Mutating a minibinder against a DUF3494 domain-containing protein

The target was a DUF3494 domain-containing protein, with the sequence below, which may represent a single domain of it.

Target: MSSLTSPITLLNAVVATGASTAVQVDSGQPAFLQVSGITSATVALQGSLDGTNWSTLGTALTANGIITVQNAPTYLRANCTVYVTGTITAKVMY

The site lay mainly on the target's strands, along Thr39 to Thr42 and Asn79 to Thr85, together with Gln46 and Arg77. Loops bordered it at Ala16 to Gly18, Thr52 to Trp54 and Thr62. The binder was an 85-residue minibinder.

Starting design: DDDPRYVDVDVIVRLNERYRDGDSVEVDYRSRVYSRRKGEWRDVQIRDDVRIDVRRRMGYTDVTIPLNLDGERIYIRLRVYWYRN

The predicted pose of the binder on its target:
């Protein structure tokens, strides 16, 4: 397995609340979510073991930044849980 | 010593027999929140999954969601009341 490669875009310039499509990852590996375009919004990195029930991993972002997790569960997504304004892009690398 | 500003949002969900213990229910709600920095009400969209405990006939689940609203830090206290027949 090579090192981390290109990031995957989960949210692409969105202007509303909502979750991205989930990606399946090798569980137990580190993962990173980078979010840009936040003006007033809250974006969480969320994980799931079954693809149906989701929990927020780490602390959700209220400003541009990176969320890291050391041991990702099987499924990951980005979820804009609160939206007021901004044009939000979220990219994951695992 | 700054007290955080809380904004309470209440949602009521009636459960059907499709929910299992430990399931999540999606909350999709719009709220209006006053922005002290802008001096106006802002439309705030809220959408998240909230875990419920269907082993009880009724209850509630609290989720606290941070938000930076025009430079003011607020906490949205989403309270999901649930019940089943």
């Amino acid at each position: 397995m090579s090192s981390l490669t290109s990031p995957i875009t989960l949210l692409n310039a969105v202007v509303a609340t909502g979750a991205s499509t989930a990606v399946q990852v090798d569980s137990g590996q580190p993962a990173f979510l980078q979010v840009s375009g936040i003006t007033s919004a809250t974006v969480a990195l969320q994980g799931s073991l079954d693809g149906t029930n989701w929990s927020t991993l780490g602390t959700a972002l209220t400003a541009n930044g990176i969320i890291t997790v050391q041991n990702a569960p099987t499924y990951l997504r980005a979820n804009c849980t609160v939206y007021v304004t901004g044009t939000i892009t979220a990219k994951v690398m695992y | 010593d700054d007290d955080p500003r809380y904004v309470d949002v209440d949602v009521i969900v009636r459960l059907n027999e499709r929910y299992r213990d430990g399931d999540s229910v999606e909350v999709d709600y719009r709220s209006r929140v006053y922005s002290r920095r802008k001096g106006e009400w802002r439309d705030v969209q809220i959408r998240d999954d909230v875990r419920i405990d269907v082993r009880r006939r009724m209850g509630y689940t609290d989720v606290t969601i941070p938000l930076n609203l025009d430079g003011e830090r607020i906490y949205i206290r989403l309270r999901v009341y649930w019940y089943r027949n």

All structures here were computed, and every effect on binding is a prediction that has not been tested at the bench.

In the starting model, the binder's third strand ran alongside the target's Thr81 to Val84, with backbone hydrogen bonds from binder Gln45 to target Tyr83 and from binder Arg47 to target Thr81. Its fourth strand lay against the target's Ser40 to Thr42. Each round mutated the working design, meaning the best one up to that point, and was judged against it.

Round 1 made I46H, which brought a large predicted loss. The binder's Ile46 had rested against the target's Val82, and with histidine there the complex could not be modeled reliably. A polar, flat imidazole is probably a poor substitute for an aliphatic side chain beside a valine. The starting design was kept.

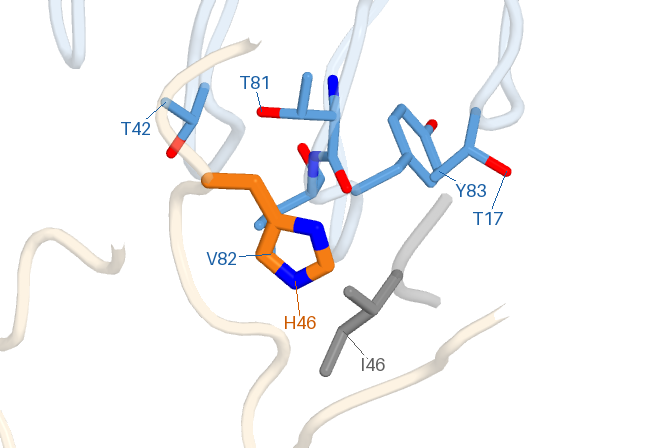
I46H overlaid on the earlier pose near target Thr81, Val82 and Tyr83, with the old side chain gray, the new one orange and target residues blue. Dashes in these pictures mark polar contacts in a single prediction; some don't hold up in repeat predictions, and the text doesn't count them.

In round 2, D23S+L69F ranked far worse and gave no dependable binding geometry. The binder's Asp23, in a loop, had only grazed target Asn53, whereas its Leu69 had packed against target Val84. The larger, stiffer phenylalanine may have crowded that contact, though the two mutations were not tested apart.

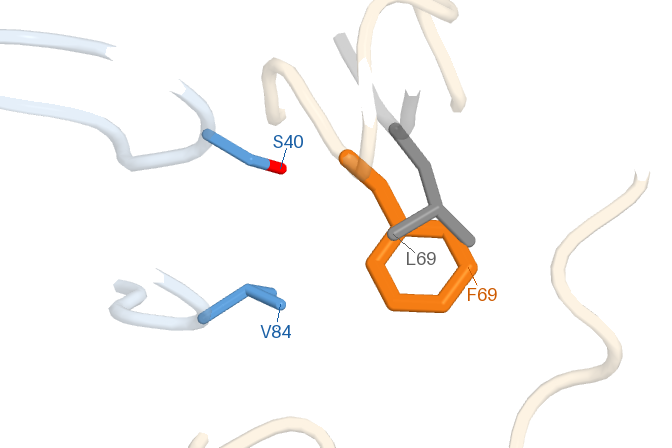
L69F overlaid on the earlier pose, with target Ser40 and Val84.

Q45P+T64G, in round 3, was predicted to impair binding severely, leaving the binder's placement uncertain. Binder Gln45 had paired its backbone with target Tyr83, hydrogen-bonded to the backbone of target Thr17 and lain against both residues. Binder Thr64 had no consistent contact. Proline lacks the amide hydrogen used in strand pairing, which makes it the likelier cause, but glycine could also have loosened the fourth strand.

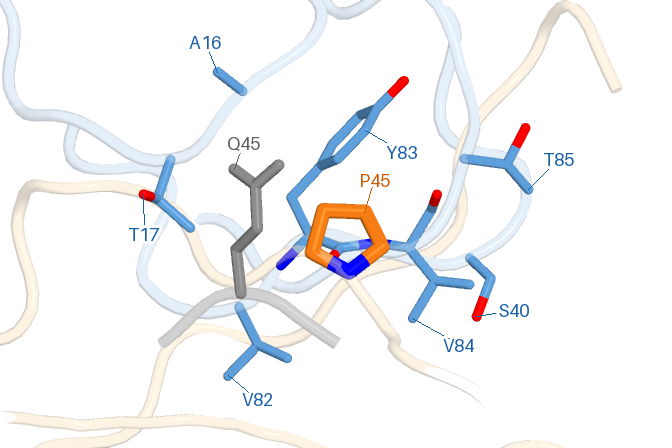
Q45P overlaid on the earlier pose among target residues including Thr17, Tyr83 and Val84.

Round 4 combined D49E+L67P and underperformed badly in silico, with no trustworthy complex. The binder's Asp49 had formed a salt bridge with target Arg77, and its Leu67 had sat against target Ala41 and Val82. Glutamate retains the charge at a longer reach, while proline removes much of the hydrophobic side chain and disrupts a strand. The proline could have been enough by itself, so the round said little about glutamate.

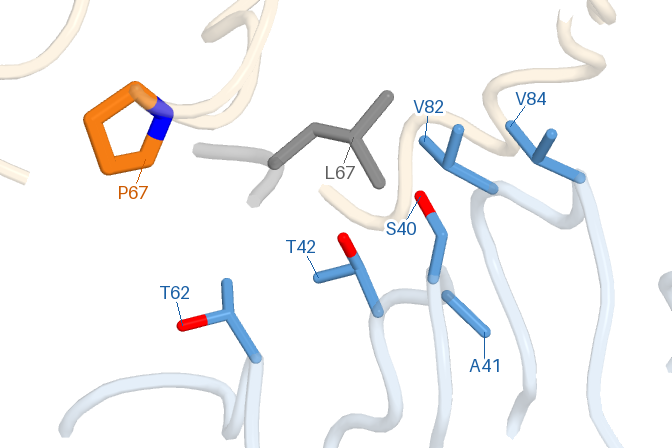
L67P overlaid on the earlier pose, with target Ala41, Thr42 and Val82 among the residues drawn.

Round 5 tried L67I alone, and it too was far inferior by the score. Leucine's contacts with target Ala41 and Val82 gave way to an unresolved binding mode. Isoleucine is equally large and similarly hydrophobic but branches closer to the backbone, so this position appeared to read the shape of the side chain closely.

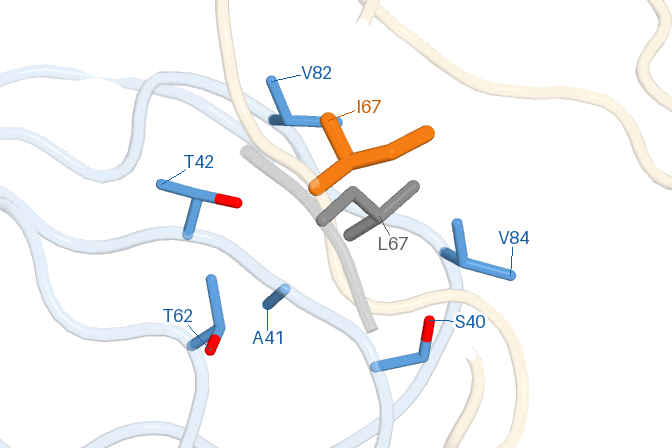
L67I overlaid on the earlier pose near target Ala41, Thr42 and Val82.

In round 6, D48V ranked worse. The binder's Asp48 had both packed against target Thr81 and hydrogen-bonded to target Gln46. Valine preserved the packing but has no polar side-chain atoms to make the bond, which plausibly accounted for the decline. The backbone hydrogen bond between binder Ser24 and target Asn53 also disappeared.

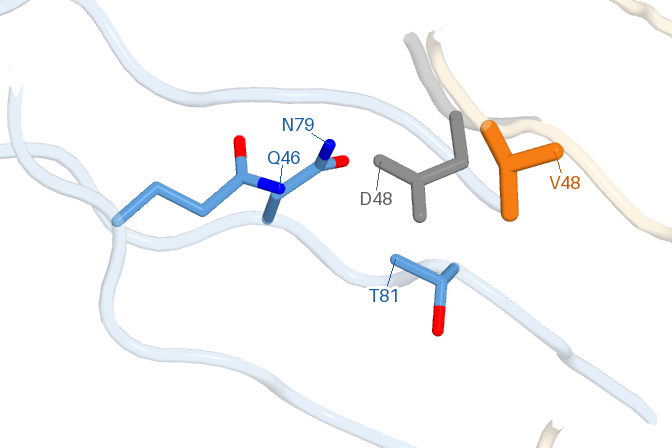
D48V with target Gln46, Asn79 and Thr81.

V44F+I46S produced a large predicted loss in round 7, and the binder could not be placed with confidence. Its Val44 and Ile46 had met the target's Val84 and Val82, respectively. One aliphatic side chain became bulky and aromatic and the other small and polar, and either could have spoiled the fit to the valines. The starting design remained the working design.

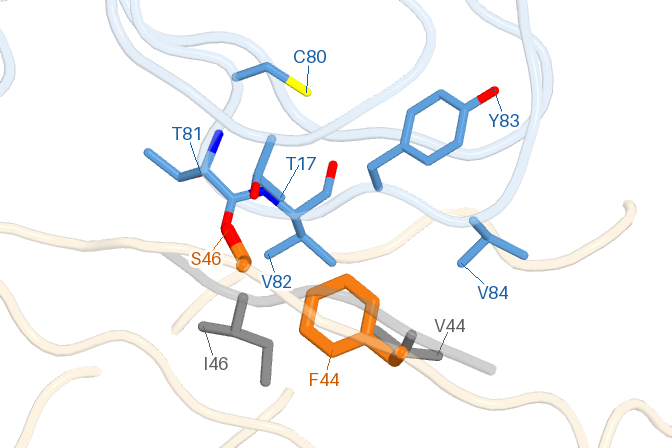
V44F+I46S overlaid on the earlier pose beside target Val82, Tyr83 and Val84.

Round 8 introduced G22D, which was predicted to improve binding. The binder's loop residue Gly22 had only brushed target Asn53, and the aspartate lightly touched both Thr52 and Asn53. Elsewhere, binder Pro66 gained packing against target Thr42. Aspartate may have restrained the loop or suited its polar surroundings, but such faint contacts did not establish a cause. G22D entered the working design.

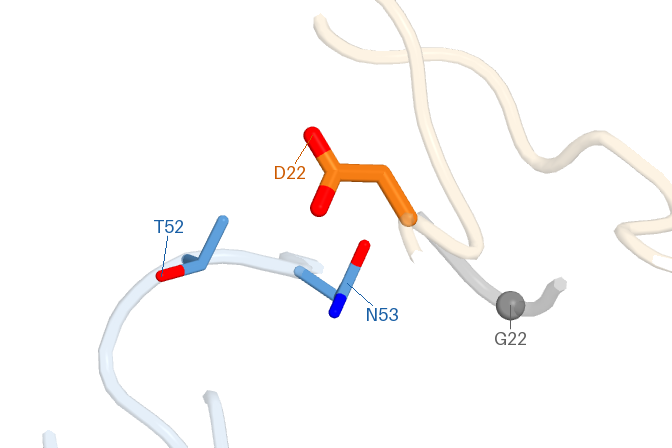
G22D near target Thr52 and Asn53, with the old binder overlaid on the new pose.

In round 9, K38R+I65L outperformed that design in silico. Neither lysine nor arginine at binder loop position 38 made a lasting contact with the target. Binder Ile65 had packed against target Thr42 and Val82, while leucine retained only Val82, and the backbone bond from binder Ser24 to target Asn53 was lost. The contacts therefore did not explain the gain, and neither mutation could be credited alone. They did suggest that the Ser24 bond was dispensable. Both mutations were carried forward with G22D.

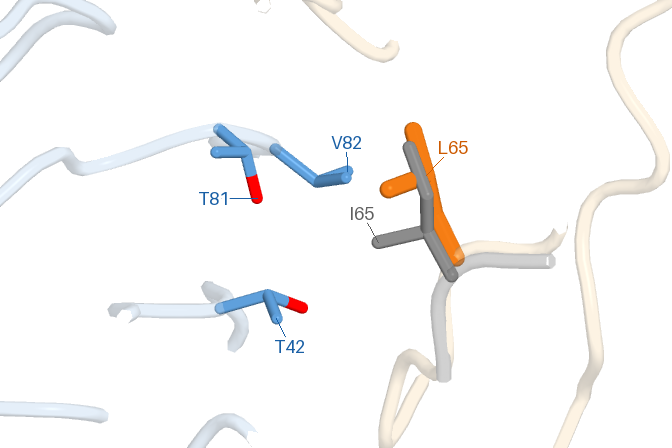
I65L with target Thr42, Thr81 and Val82.

D3Y, in round 10, left the ranking essentially unchanged. Binder position 3, in the N-terminal loop, had no persistent target contact as either aspartate or tyrosine, so the new ring presumably had nothing to engage. It was not adopted.

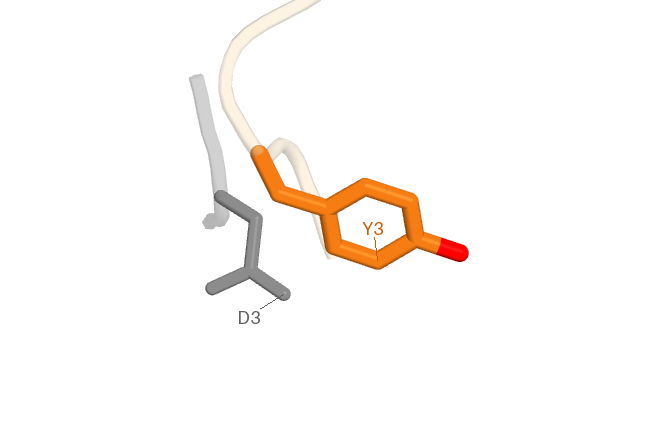
D3Y, with no target residue close enough to be drawn.

Round 11 made the neighboring D2Y, which was also about neutral by the score. Both the old and the new binder side chain stayed clear of the target. Binder Gln45 picked up a hydrogen bond to target Thr17, but this brought no evident predicted benefit, and the working design stayed as it was.

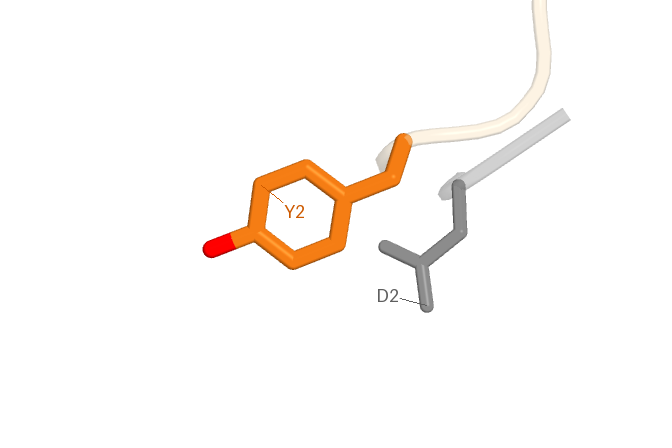
D2Y, with no target residue near enough to appear.

In round 12, N68D gave a predicted loss. The binder's Asn68 had made a backbone hydrogen bond to target Ser40, and aspartate kept it while adding a hydrogen bond to target Thr62. The contacts alone would have suggested the opposite result. One possibility is that shedding water from a charged carboxylate cost more than the new bond returned. Asparagine was retained.

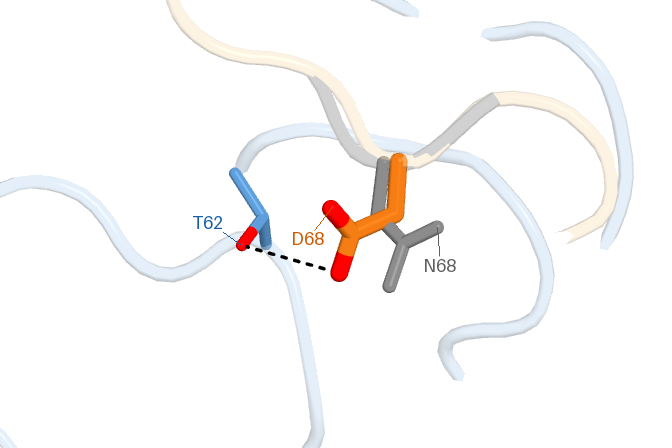
N68D beside target Thr62.

L67P+R73M ranked far worse in round 13, with no credible arrangement of the two chains. Binder Leu67 had again been packed against target Ala41 and Val82, whereas binder Arg73, on the fifth strand, had scarcely reached target Thr62. Proline was never tested alone here, but its recurrence with a different partner, together with the L67I result, pointed toward position 67.

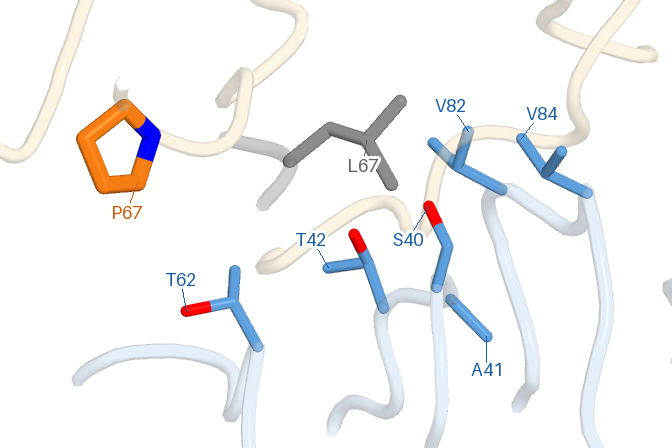
L67P overlaid on the earlier pose, with target residues including Ser40, Ala41 and Val82.

Round 14 tested P66Y, and binding was predicted to suffer greatly. The binder's Pro66 had lain against target Thr42 and Thr62 and made a backbone hydrogen bond to Thr42. The tyrosine variant had no well-defined pose. The compact proline ring probably both fitted against the threonines and held the backbone in position for that bond, roles a large aromatic side chain would fill poorly.

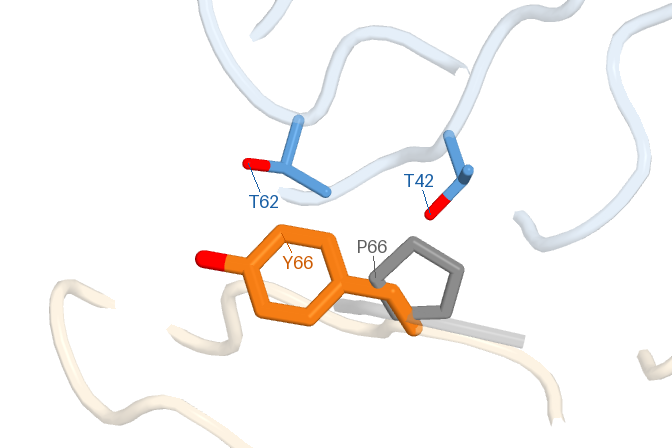
P66Y overlaid on the earlier pose, with target Thr42 and Thr62.

In round 15, D49P was far inferior by the score, and the modeled complex became unreliable. The mutation removed the binder carboxylate that had paired with target Arg77. It also put a proline into the third strand, so lost charge and a distorted backbone were both possible causes.

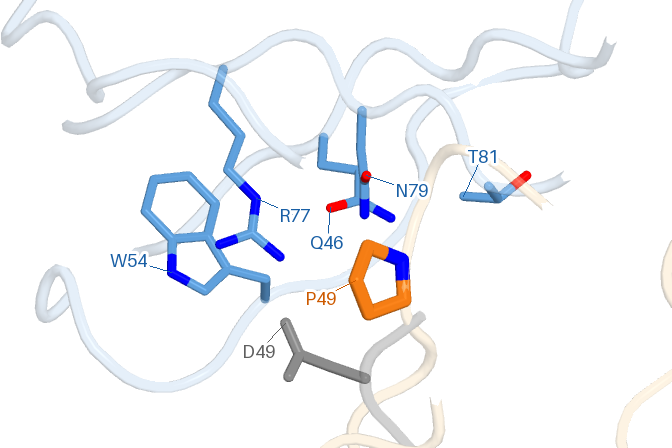
D49P overlaid on the earlier pose near target Gln46, Trp54 and Arg77.

D49F followed in round 16 and likewise brought a large predicted loss, without a convincing pose. Phenylalanine sits comfortably in strands but cannot replace the salt bridge from binder Asp49 to target Arg77. Taken with the proline result, this suggested that the acidic side chain itself mattered, although the ring's bulk may have contributed.

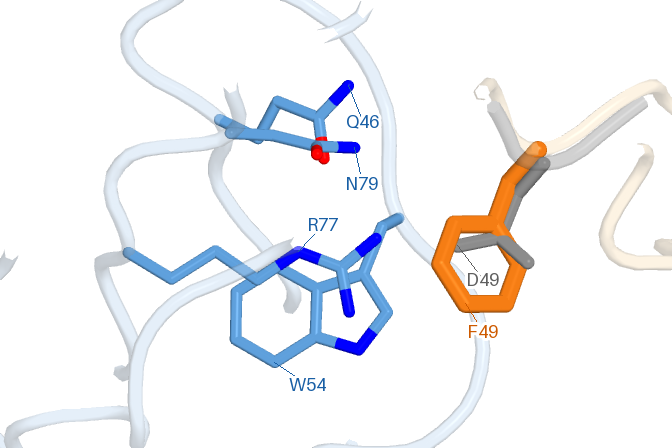
D49F overlaid on the earlier pose, with target Gln46, Trp54, Arg77 and Asn79.

Round 17 paired S24D+L65M, which fell far behind in silico and left the binding mode undetermined. Binder Ser24 by then made only glancing contact with target Thr52 and Asn53, while binder Leu65 packed against target Val82. A flexible methionine may have fitted the valine less well, or another acid beside the binder's Asp22 and Asp23 may have strained that region. The pair could not distinguish these explanations.

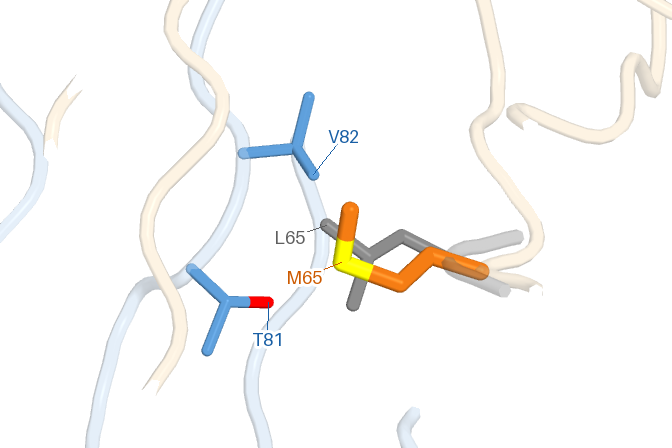
L65M overlaid on the earlier pose beside target Thr81 and Val82.

In round 18, I46A+I76E was predicted to impair binding heavily, and no reliable pose emerged. In the working design, binder Ile46 only skimmed target Thr17 and Thr81, and binder Ile76 only skimmed target Val82, so direct contacts hardly explained a loss this large. Shrinking one isoleucine and making the other acidic may instead have undermined the binder's own hydrophobic packing behind the interface.

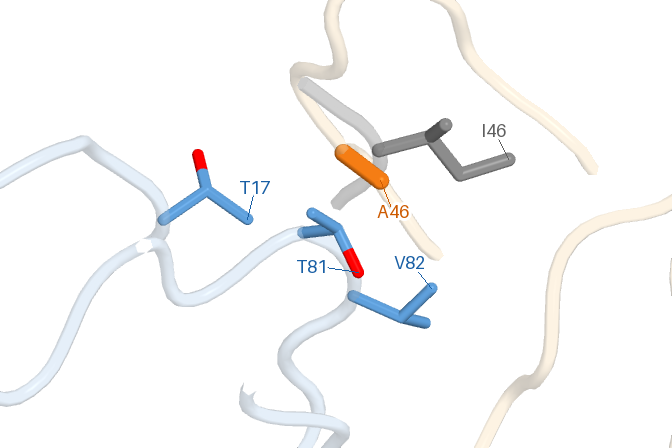
I46A overlaid on the earlier pose, with target Thr17, Thr81 and Val82.

The best design overall was the one from round 9, carrying G22D+K38R+I65L. It ranked better than the start, and its interface was predicted with confidence.

Final design: DDDPRYVDVDVIVRLNERYRDDDSVEVDYRSRVYSRRRGEWRDVQIRDDVRIDVRRRMGYTDVTLPLNLDGERIYIRLRVYWYRN

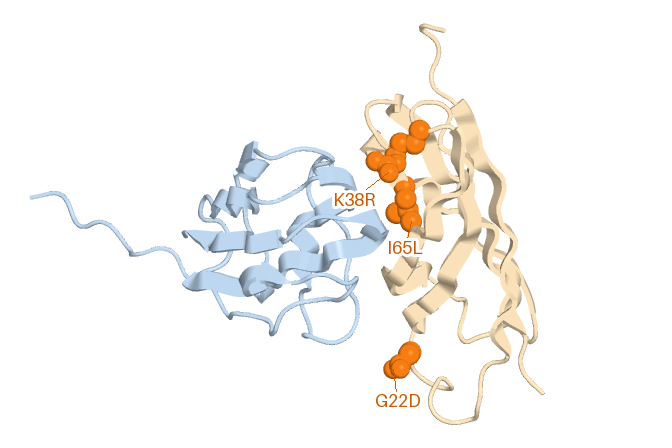
The whole final complex, with the target pale blue, the binder pale orange and the side chains that differ from the start as orange spheres.

For this target, the predictions favored a binder whose backbone pairs along the site's strands, with Gln45 and Arg47 bonded to target Tyr83 and Thr81, and Pro66 and Asn68 bonded to target Thr42 and Ser40. Over the target's Ala41, Val82 and Val84 they favored well-fitted aliphatic side chains, namely the binder's Val44, Leu65, Leu67 and Leu69, with Arg42 also against Val84 and Ile46 close by. Leucine at 67 had the most direct support, since even its isomer fared badly. At the polar end, they favored binder Asp48 facing target Gln46 and Asp49 facing target Arg77, while position 66 did best as proline and position 68 as neutral asparagine.

The predictions argued against new prolines in the contacting strands, polar or undersized replacements for Ile46, nonpolar residues at 48 or 49, and aromatic rings at tightly fitted positions, although the evidence at 44, 45 and 69 came only from paired mutations. The binder's N-terminal positions 2 and 3 made little difference. The predicted gains came from modest changes, an aspartate at loop position 22 and the conservative pair at 38 and 65, that left the strand pairing and the salt bridge intact.